# Covering a greasy groove with arginines at its rim

Part of this target's surface is a groove lined with leucine, methionine and valine, which favors greasy side chains. Its edges are different: Arg59 and Arg61 sit on a loop, with His39, Gln35 and Gln23 nearby. A binder has to fill the groove without ignoring the polar, charged rim.

The target is a YbaB/EbfC family DNA-binding protein from Micromonosporaceae. The binder is a 64-residue, three-helix miniprotein. Every structure and every outcome below is computed, not measured, with each predicted complex judged at its interface. Whether any of these designs binds in reality is unknown.

Target sequence: MAQRSDRDANWALRERFAQVHDQYNKLRSGMGEMQAKLHAYRATEKSRDGLIKVQVDARGRLVKVDLEPAALRSYSATGLAEEITRVAAQASEAAGAGVTAIMAEVMPADSGAMSFLRTNDMNDLLKRHDDIMDYRPETRDER

Starting binder: MRSFEERFESAAEFLIKALRRRGISAEEAALILYVAFWAASDDDDEDDDELEEFFLRLYERLQR

Modelled complex:
Amino acid sequence: MAQRSDRDANWALRERFAQVHDQYNKLRSGMGEMQAKLHAYRATEKSRDGLIKVQVDARGRLVKVDLEPAALRSYSATGLAEEITRVAAQASEAAGAGVTAIMAEVMPADSGAMSFLRTNDMNDLLKRHDDIMDYRPETRDER
Amino acid sequence: MRSFEERFESAAEFLIKALRRRGISAEEAALILYVAFWAASDDDDEDDDELEEFFLRLYERLQR
């Protein structure tokens, strides 16, 4: 009697664990695929005259700046620096969109997660995370 | 003192639960937060495998 009841409970528990294990493996595979795509991602932008080309990675960090020789004739030093900065900001913004597109490749197209990402709520969530991480009341060790 | 990992885990758990209240699956929430934390890192030396393992362990714990 009790042994049969324990067997039924154990079977249900084992089935639940198998289900979670399968979902864990899918998540691990999806994270690995996303990681590889993020590492390989590059965003490239050009100035309007095409003389300046800037490439950034998925974090928006500068990877490369290419200047046509005509750029050195067409821009003052200050003007060139300003235009490189503007094109780099443009590339960084494109990288944000590229990361969202990579996430869309891993997630179902009609998922609530993709709808959430389009609302830009991530900044609010990260700000709350920063507030929690910075707050620390004093406590004694319990050991 | 409490460890950085304990505070980090508490914040990540809070954020996952907030996303789940919006109808986002735990799997999708873990992926979103992995990317957000990865993107917020300025440090090229950060171990992507370590961040991945953290969110996988957190996901597994929350499913129990």
């Amino acid at each position: 009697m009790a042994q049969r009841s324990d067997r039924d409970a154990n079977w249900a528990l084992r089935e639940r664990f198998a289900q979670v294990h399968d979902q864990y493996n899918k998540l691990r595979s999806g994270m690995g695929e996303m990681q590889a795509k993020l590492h390989a991602y590059r965003a490239t932008e050009k100035s309007r005259d095409g003389l300046i080309k800037v490439q950034v990675d998925a974090r928006g960090r500068l990877v490369k700046v290419d200047l046509e020789p005509a750029a050195l004739r067409s821009y003052s030093a200050t003007g060139l620096a300003e235009e490189i900065t503007r094109v780099a900001a443009q590339a960084s913004e494109a990288a944000g969109a590229g990361v969202t597109a990579i996430m869309a490749e891993v997630m179902p197209a009609d998922s609530g997660a993709m709808s959430f990402l389009r609302t830009n709520d991530m900044n609010d969530l990260l700000k709350r995370h920063d507030d929690i991480m910075d707050y620390r009341p004093e406590t004694r060790d319990e050991r | 003192m409490r460890s950085f990992e304990e505070r980090f885990e508490s914040a990540a758990e809070f954020l996952i639960k907030a996303l789940r209240r919006r109808g986002i699956s735990a799997e999708e929430a873990a992926l979103i937060l992995y990317v957000a934390f990865w993107a917020a890192s300025d440090d090229d030396d950060e171990d992507d495998d370590e961040l991945e393992e953290f969110f996988l362990r957190l996901y597994e714990r929350l499913q129990r």

Each variant is compared with the template, the best design so far. The starting binder is the first template, and the model finds no definite placement for it on the target.

## Helix 2 and the Arg59 corner

By the model's reckoning, the Ala39 to Leu variant is a stronger binder than the template, and it becomes the new one. Residue 39 lies on the binder's helix 2. With no reliable earlier pose, there are no old contacts to compare, but Leu39 now rests against the target's Arg59 and Val99. Leucine probably helps by offering more greasy surface than alanine.

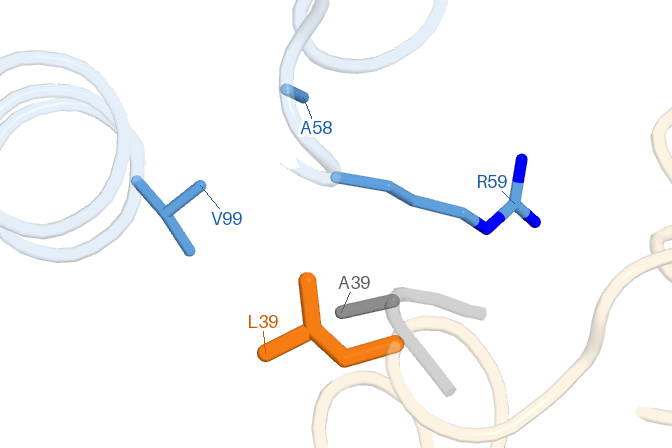
Ala39 to Leu, old side chain gray and new one orange, beside the target's Ala58, Arg59 and Val99 in blue. These views use one predicted model apiece and draw its polar contacts as dashes; a bond that most other predictions lack is treated as absent in the text.

Variant: Ala36 to Lys (helix 2) with Gln63 to Ile (helix 3). Predicted verdict: neutral for binding, so the template stays. Ala36 touches the target's Leu126, while Lys36 lies against Met122 instead. Gln63 contacts Val20, and Ile63 is only marginally in reach of it. Elsewhere, the binder's Leu15 gains Met122 and Leu126, which may offset the weaker contact at 63.

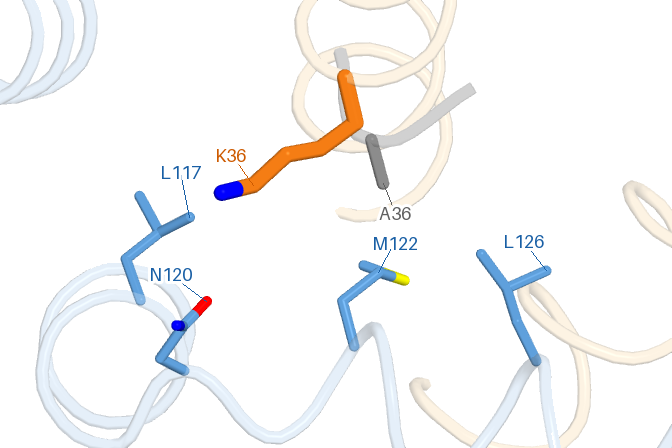
Ala36 to Lys, with the target's Leu117, Asn120, Met122 and Leu126.

The interface with the target after Asp43 to Glu (loop) and Glu60 to Leu (helix 3) is, on prediction, plausibly as stable as before. The template is unchanged. Asp43's backbone hydrogen-bonds to the target's Arg59, a bond that Glu43 loses. Leu60 keeps Glu60's contact with Tyr24. Meanwhile the binder's Asp45 gains a salt bridge with Arg59, so one acid may be standing in for another.

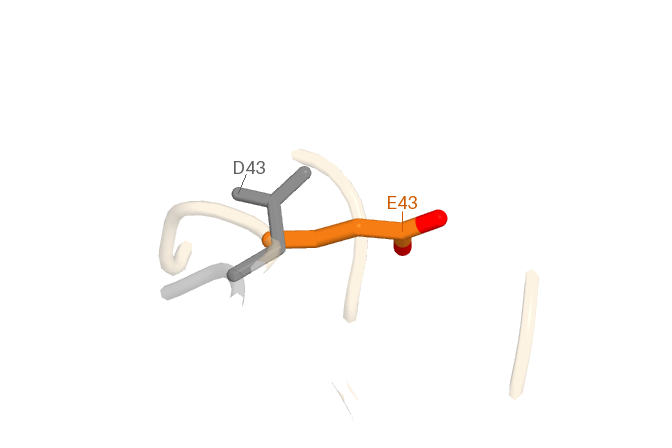
Asp43 to Glu on the binder's loop, with no target residue close enough to be drawn.

## From the Ala113 edge to Met31

Quick pass on Arg22 to Glu, Glu28 to Asp and Ala40 to Ser: predicted to be binding-neutral, and not carried forward. On helix 1, Arg22 lies against the target's Phe116, which Glu22 hardly reaches. On helix 2, Asp28 keeps Glu28's contact with Ala113 and adds Met107, while Ser40 only grazes Leu126. The gain at 28 may balance the loss at 22.

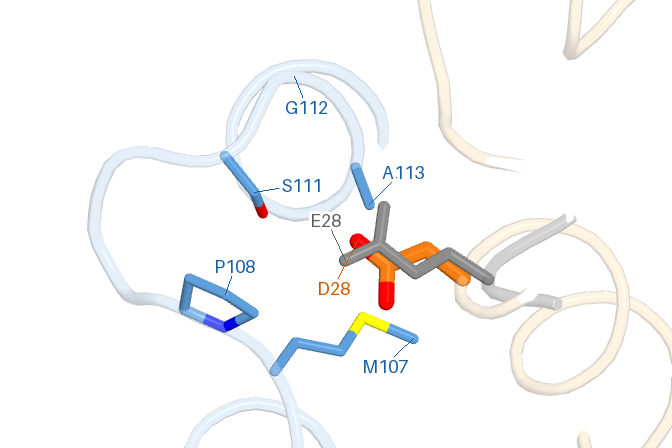
Glu28 to Asp, with the target's Met107, Pro108, Ser111, Gly112 and Ala113.

By the model's reckoning, the Arg2 to Gln, Glu28 to Thr and Val35 to Leu variant is a weaker binder than the template, which stays in place. Residue 2 has no steady contact either way. Thr28 swaps the target's Ala113 for Met107. Leu35 keeps Val35's contacts with Met34 and Met103 and adds Leu38 and Val99, so lost contact at 35 is not the reason. Losses elsewhere may matter more, including a hydrogen bond from Ser41's backbone to Arg61.

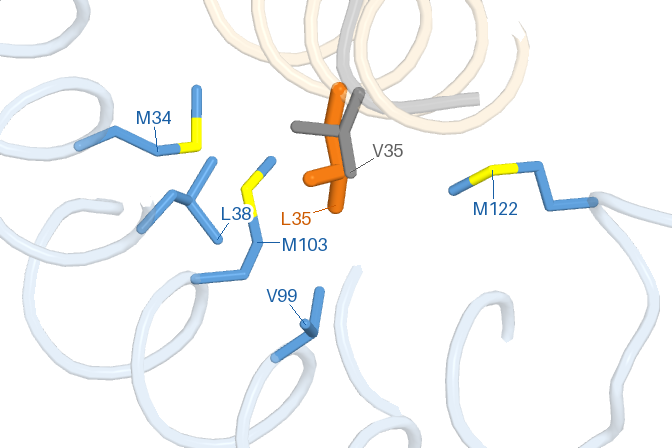
Val35 to Leu, with the target's Met34, Leu38, Val99, Met103 and Met122.

Variant: Leu19 to Phe (helix 1), Ile24 to Val (loop) and Glu52 to Leu (helix 3). Predicted verdict: destabilizing for binding; the template holds. Phe19 keeps the target's Phe116 and Leu125, and Leu52 keeps Met31. Val24 still meets Ala113 but exchanges Phe116 for Gly112, perhaps because it is smaller than isoleucine. A backbone hydrogen bond from Asp42 to Arg61 also goes, and the three substitutions can't be separated.

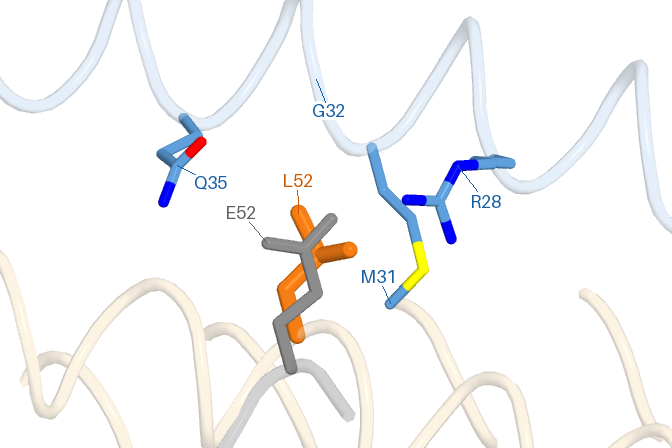
Glu52 to Leu, with the target's Arg28, Met31, Gly32 and Gln35.

The interface with the target after Phe8 to Trp, Leu19 to Met and Leu31 to Trp is, on prediction, plausibly less stable. None of the three is kept. Residue 8, on helix 1, has no steady contact before or after. Met19 holds the target's Phe116 but drops Leu125. On helix 2, Trp31 keeps Met31 and Met34 and gains Gly30 and Val106, yet gives up Leu27 and Met107. Tryptophan may simply be too bulky to sit where leucine does.

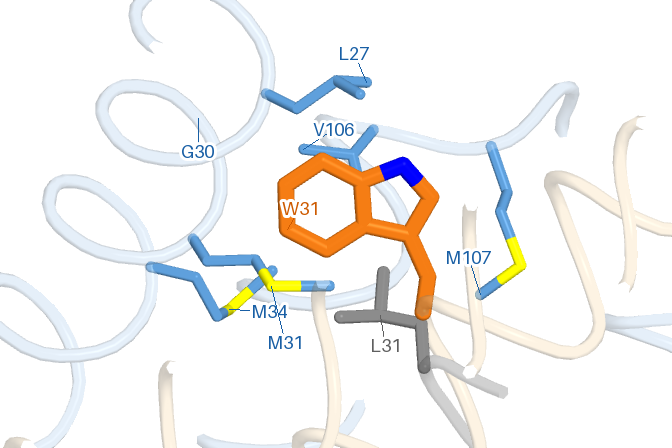
Leu31 to Trp, with the target's Leu27, Gly30, Met31, Met34, Val106 and Met107.

## Helix 3, the loop and helix 1

Quick pass on Asp48 to Val and Glu53 to Asp: predicted to hurt binding, so the template remains. Both positions are on helix 3. Asp48 hydrogen-bonds to the target's His39, whereas Val48 rests on Gln35. Residue 53 has no steady contact in either version, which points toward 48. Valine's side chain can't form a hydrogen bond, so it probably suits this polar spot poorly.

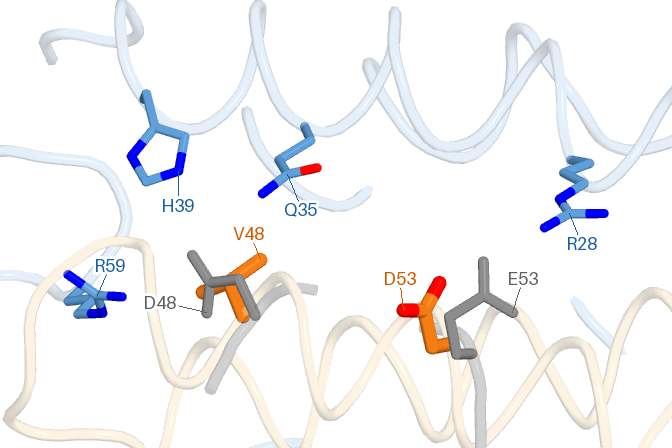
Asp48 to Val and Glu53 to Asp, with the target's Arg28, Gln35, His39 and Arg59.

By the model's reckoning, the Arg2 to Val, Phe37 to Leu and Ser41 to Asp variant is a weaker binder than the template, which is retained. In the template, residues 2 and 37 make no steady contact, while Ser41's backbone hydrogen-bonds to the target's Arg59 and Arg61. The variant has no dependable pose, so there are no new contacts to read. An added negative charge near two arginines might have been expected to help, so simple charge matching doesn't account for the result.

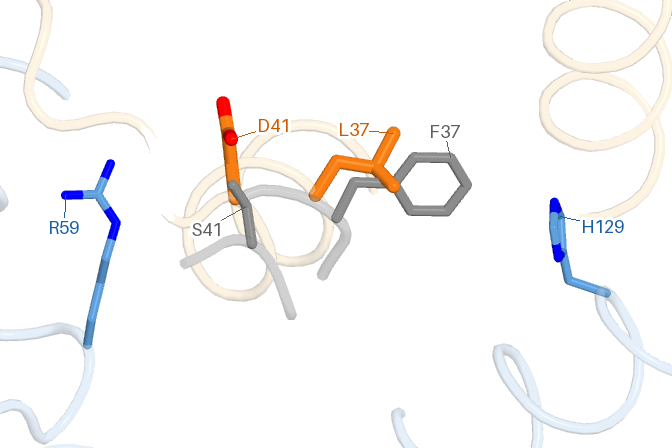
Ser41 to Asp and Phe37 to Leu, with the target's Arg59 and His129.

Variant: Phe8 to Tyr and Phe14 to Ser, both on helix 1. Predicted verdict: stabilizing for binding. Both enter the template. Tyr8, like Phe8, makes no steady contact. Ser14 gains one with the target's Met133, but Tyr59 loses a hydrogen bond to Gln23, and Gln63 loses Val20. The contacts don't explain the improvement.

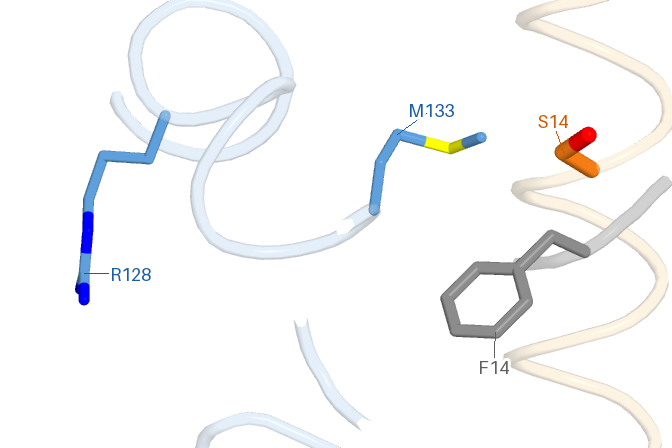
Phe14 to Ser, with the target's Arg128 and Met133.

## Around the target's Leu27 and the loop arginines

The interface with the target after Glu27 to Leu, Glu52 to Tyr and Tyr59 to Val is, on prediction, plausibly less stable, and the template stays. On helix 2, the binder's new Leu27 meets the target's Gln23 but no longer its Leu27. On helix 3, Tyr52 keeps Met31, while Val59 loses the target's Leu27 and has no steady contact left. Valine may be too small to replace tyrosine there. Asp42 also loses its salt bridge with Arg61.

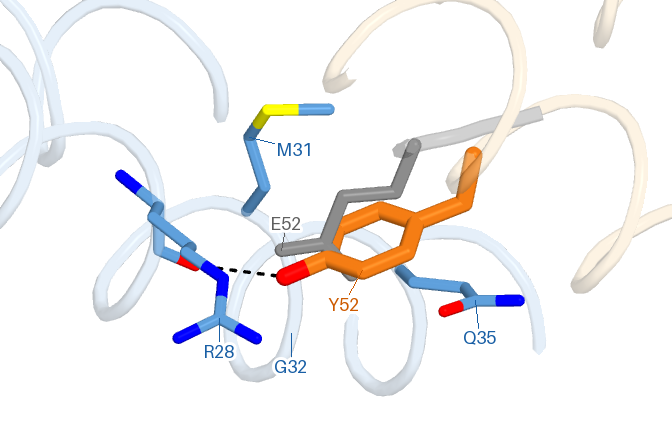
Glu52 to Tyr, with the target's Arg28, Met31, Gly32 and Gln35.

Quick pass on Ala30 to Val, Asp43 to Pro and Tyr59 to Phe: predicted to help binding, and all three join the template. Val30, on helix 2, keeps Ala30's contact with the target's Leu27. Pro43 lies against Arg59 and Arg61, where Asp43 only grazed Arg61. Phe59 holds Leu27 and adds Gln23 and Tyr24. Backbone hydrogen bonds from Ser41 and Asp42 to Arg61 disappear, so the broader nonpolar contact at 43 and 59 may outweigh them.

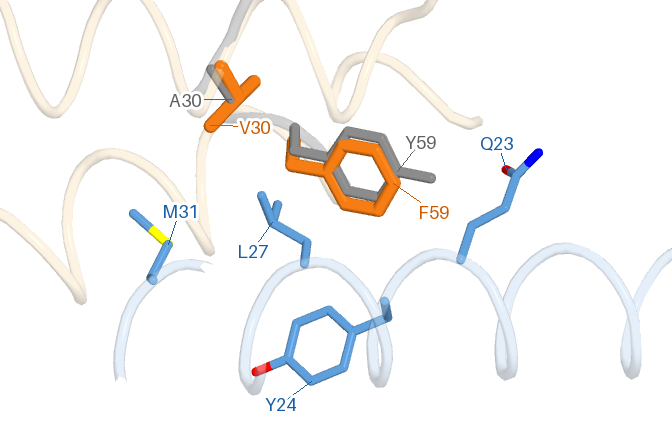
Tyr59 to Phe and Ala30 to Val, with the target's Gln23, Tyr24, Leu27 and Met31.

## The Ser111 edge and the middle of helix 2

By the model's reckoning, the Glu28 to Trp and Val35 to Trp variant is a weaker binder than the template, which is kept. Glu28 hydrogen-bonds to the target's Ser111 and touches Ala113. Trp28 loses that bond but adds Met107 and Pro108. Trp35 gives up Leu38 while gaining Val99, Leu117 and Met122. More contact does not bring a better prediction here, perhaps because two such large side chains are hard to accommodate.

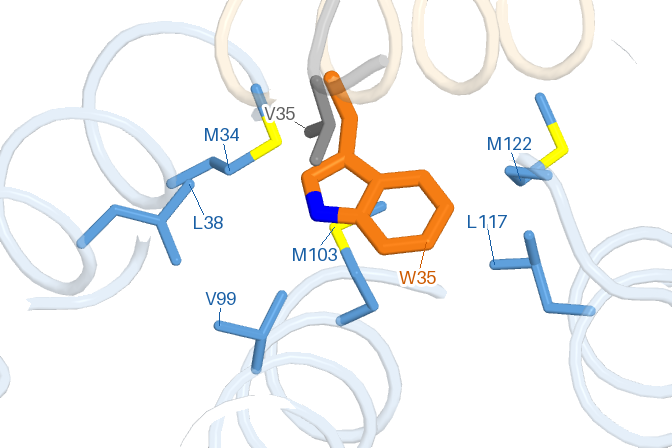
Val35 to Trp, with the target's Met34, Leu38, Val99, Met103, Leu117 and Met122.

Variant: Glu28 to Asp, alone. Predicted verdict: neutral for binding, with the template unchanged. Asp28 loses the hydrogen bond to the target's Ser111, keeps Ala113 and gains Met107. As the only substitution, it gives a clean reading: the shorter acid is tolerated, and the new contact may make up for the lost bond.

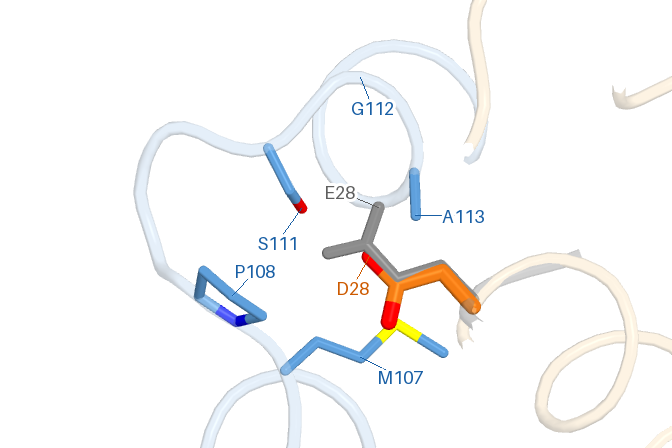
Glu28 to Asp in the current template, with the target's Met107, Pro108, Ser111, Gly112 and Ala113.

The interface with the target after Met1 to Ser, Arg22 to Glu and Phe55 to Leu is, on prediction, plausibly as stable as before. The template carries on as it was. Residue 1 touches nothing steadily. Glu22 retains Arg22's contact with the target's Phe116. On helix 3, Leu55 mostly loses Phe55's contact with Met31, but nearby Glu52 gains a salt bridge with Arg28, which may compensate.

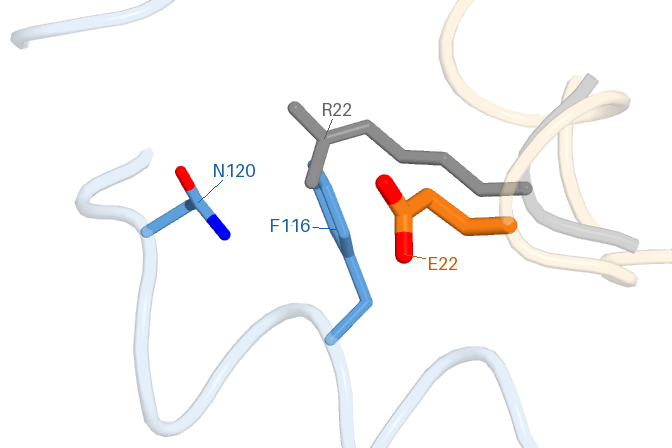
Arg22 to Glu, with the target's Phe116 and Asn120.

## Trp38, Tyr34 and the Leu27 patch

Quick pass on Glu27 to Arg, Trp38 to Gln and Ala40 to Val: predicted to hurt binding, so none is adopted. All three are on helix 2. Trp38 covers the target's Leu38, His39, Ala58 and Arg59; Gln38 keeps only the backbone hydrogen bond to Arg59. Arg27 still meets Leu27 but also sits by Lys26, a like charge. Val40 improves contact with Leu126. The loss of tryptophan's broad surface is a likely cause, though not an isolated one.

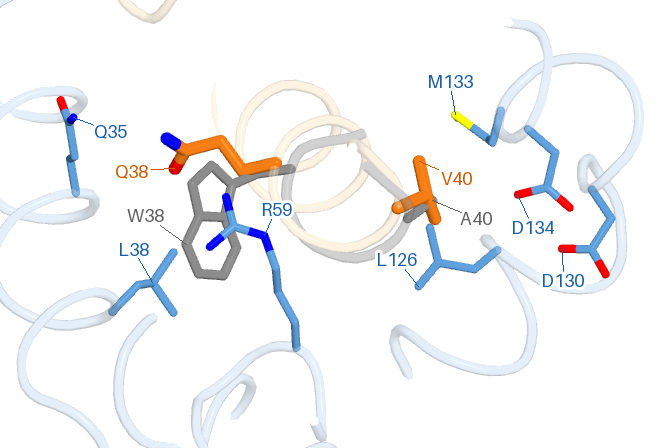
Trp38 to Gln and Ala40 to Val, with the target's Gln35, Leu38, Arg59, Leu126, Asp130, Met133 and Asp134.

By the model's reckoning, the Tyr34 to Ile, Val35 to Ile and Glu60 to Asp variant is a far weaker binder than the template, which stands. In the template, Tyr34 meets the target's Met31, Val35 meets Met34, Leu38 and Met103, and Glu60 meets Tyr24. The variant has no trustworthy pose, so its contacts can't explain the large drop or show which substitution matters.

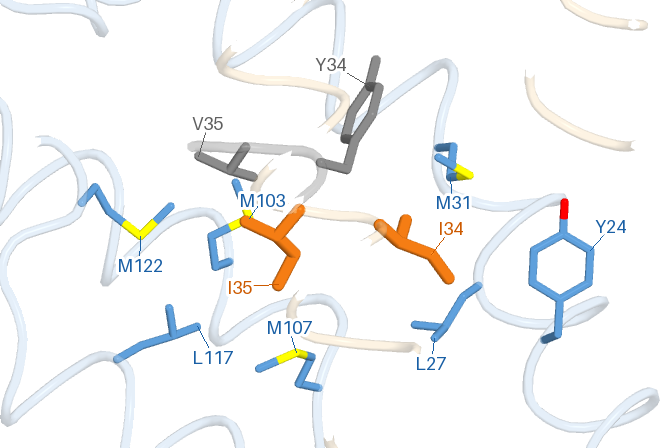
Val35 to Ile and Tyr34 to Ile, with the target's Tyr24, Leu27, Met31, Met103, Met107, Leu117 and Met122.

Variant: Glu27 to Val, Phe55 to Leu and Glu60 to Leu. Predicted verdict: stabilizing for binding, and all three enter the template. Val27 keeps Glu27's contact with the target's Leu27 and adds Gln23. Leu60 keeps Tyr24, while Leu55 loses Met31. An uncharged, greasy side chain probably suits Leu27 better than an acid, though the three substitutions arrive together.

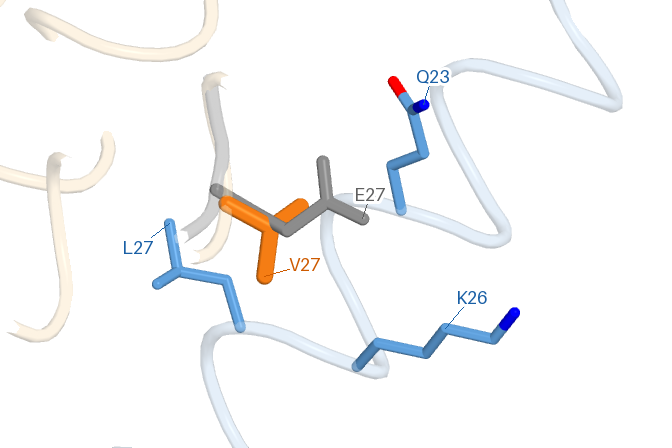
Glu27 to Val, with the target's Gln23, Lys26 and Leu27.

## The resulting design

This last variant is the best design overall, predicted to be far better than the starting binder, and the model now places it on the target with confidence.

Final binder: MRSFEERYESAAESLIKALRRRGISAVEAVLILYVAFWLASDPDDEDDDELEEFLLRLFLRLQR

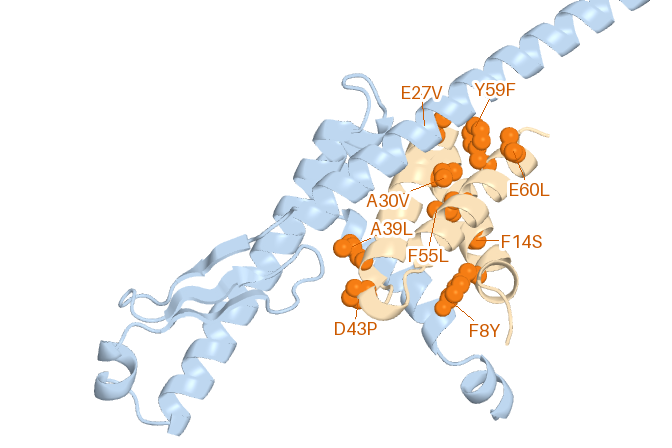
The whole final complex, target pale blue and binder pale orange, with side chains that differ from the start as orange spheres.

## What this target wants from a binder

The predictions favor a helix 2 that fills the groove with greasy side chains of moderate size. Val27, Val30 and Leu31 cover the target's Leu27, Ile32 and Val35 reach its methionines, and Leu39 rests on Val99 and Arg59. Tryptophan at 28, 31 or 35 appears only in weaker variants, as does every replacement tried at 35, though always alongside other substitutions.

At the rim, a broad aromatic at 38 looks valuable over His39 and Arg59. Asp48 supplies hydrogen bonds to Gln35 and His39, and valine is a doubtful replacement. Near Arg59 and Arg61, Pro43 belongs to an improved design, while Ser41 contributes hydrogen bonds to Arg59.

On helix 3, Phe59 and Leu60 suit the patch formed by Tyr24 and Leu27; valine at 59 loses its contact there. Position 28 accepts either acid, the one lesson here that rests on a single substitution. Position 22 seems to tolerate a change of charge.

The predictions advise against oversized side chains in the groove, a positive charge beside Lys26, and giving up Trp38's surface. They also show that counting contacts isn't enough: some variants gain contacts and are still predicted to bind less well.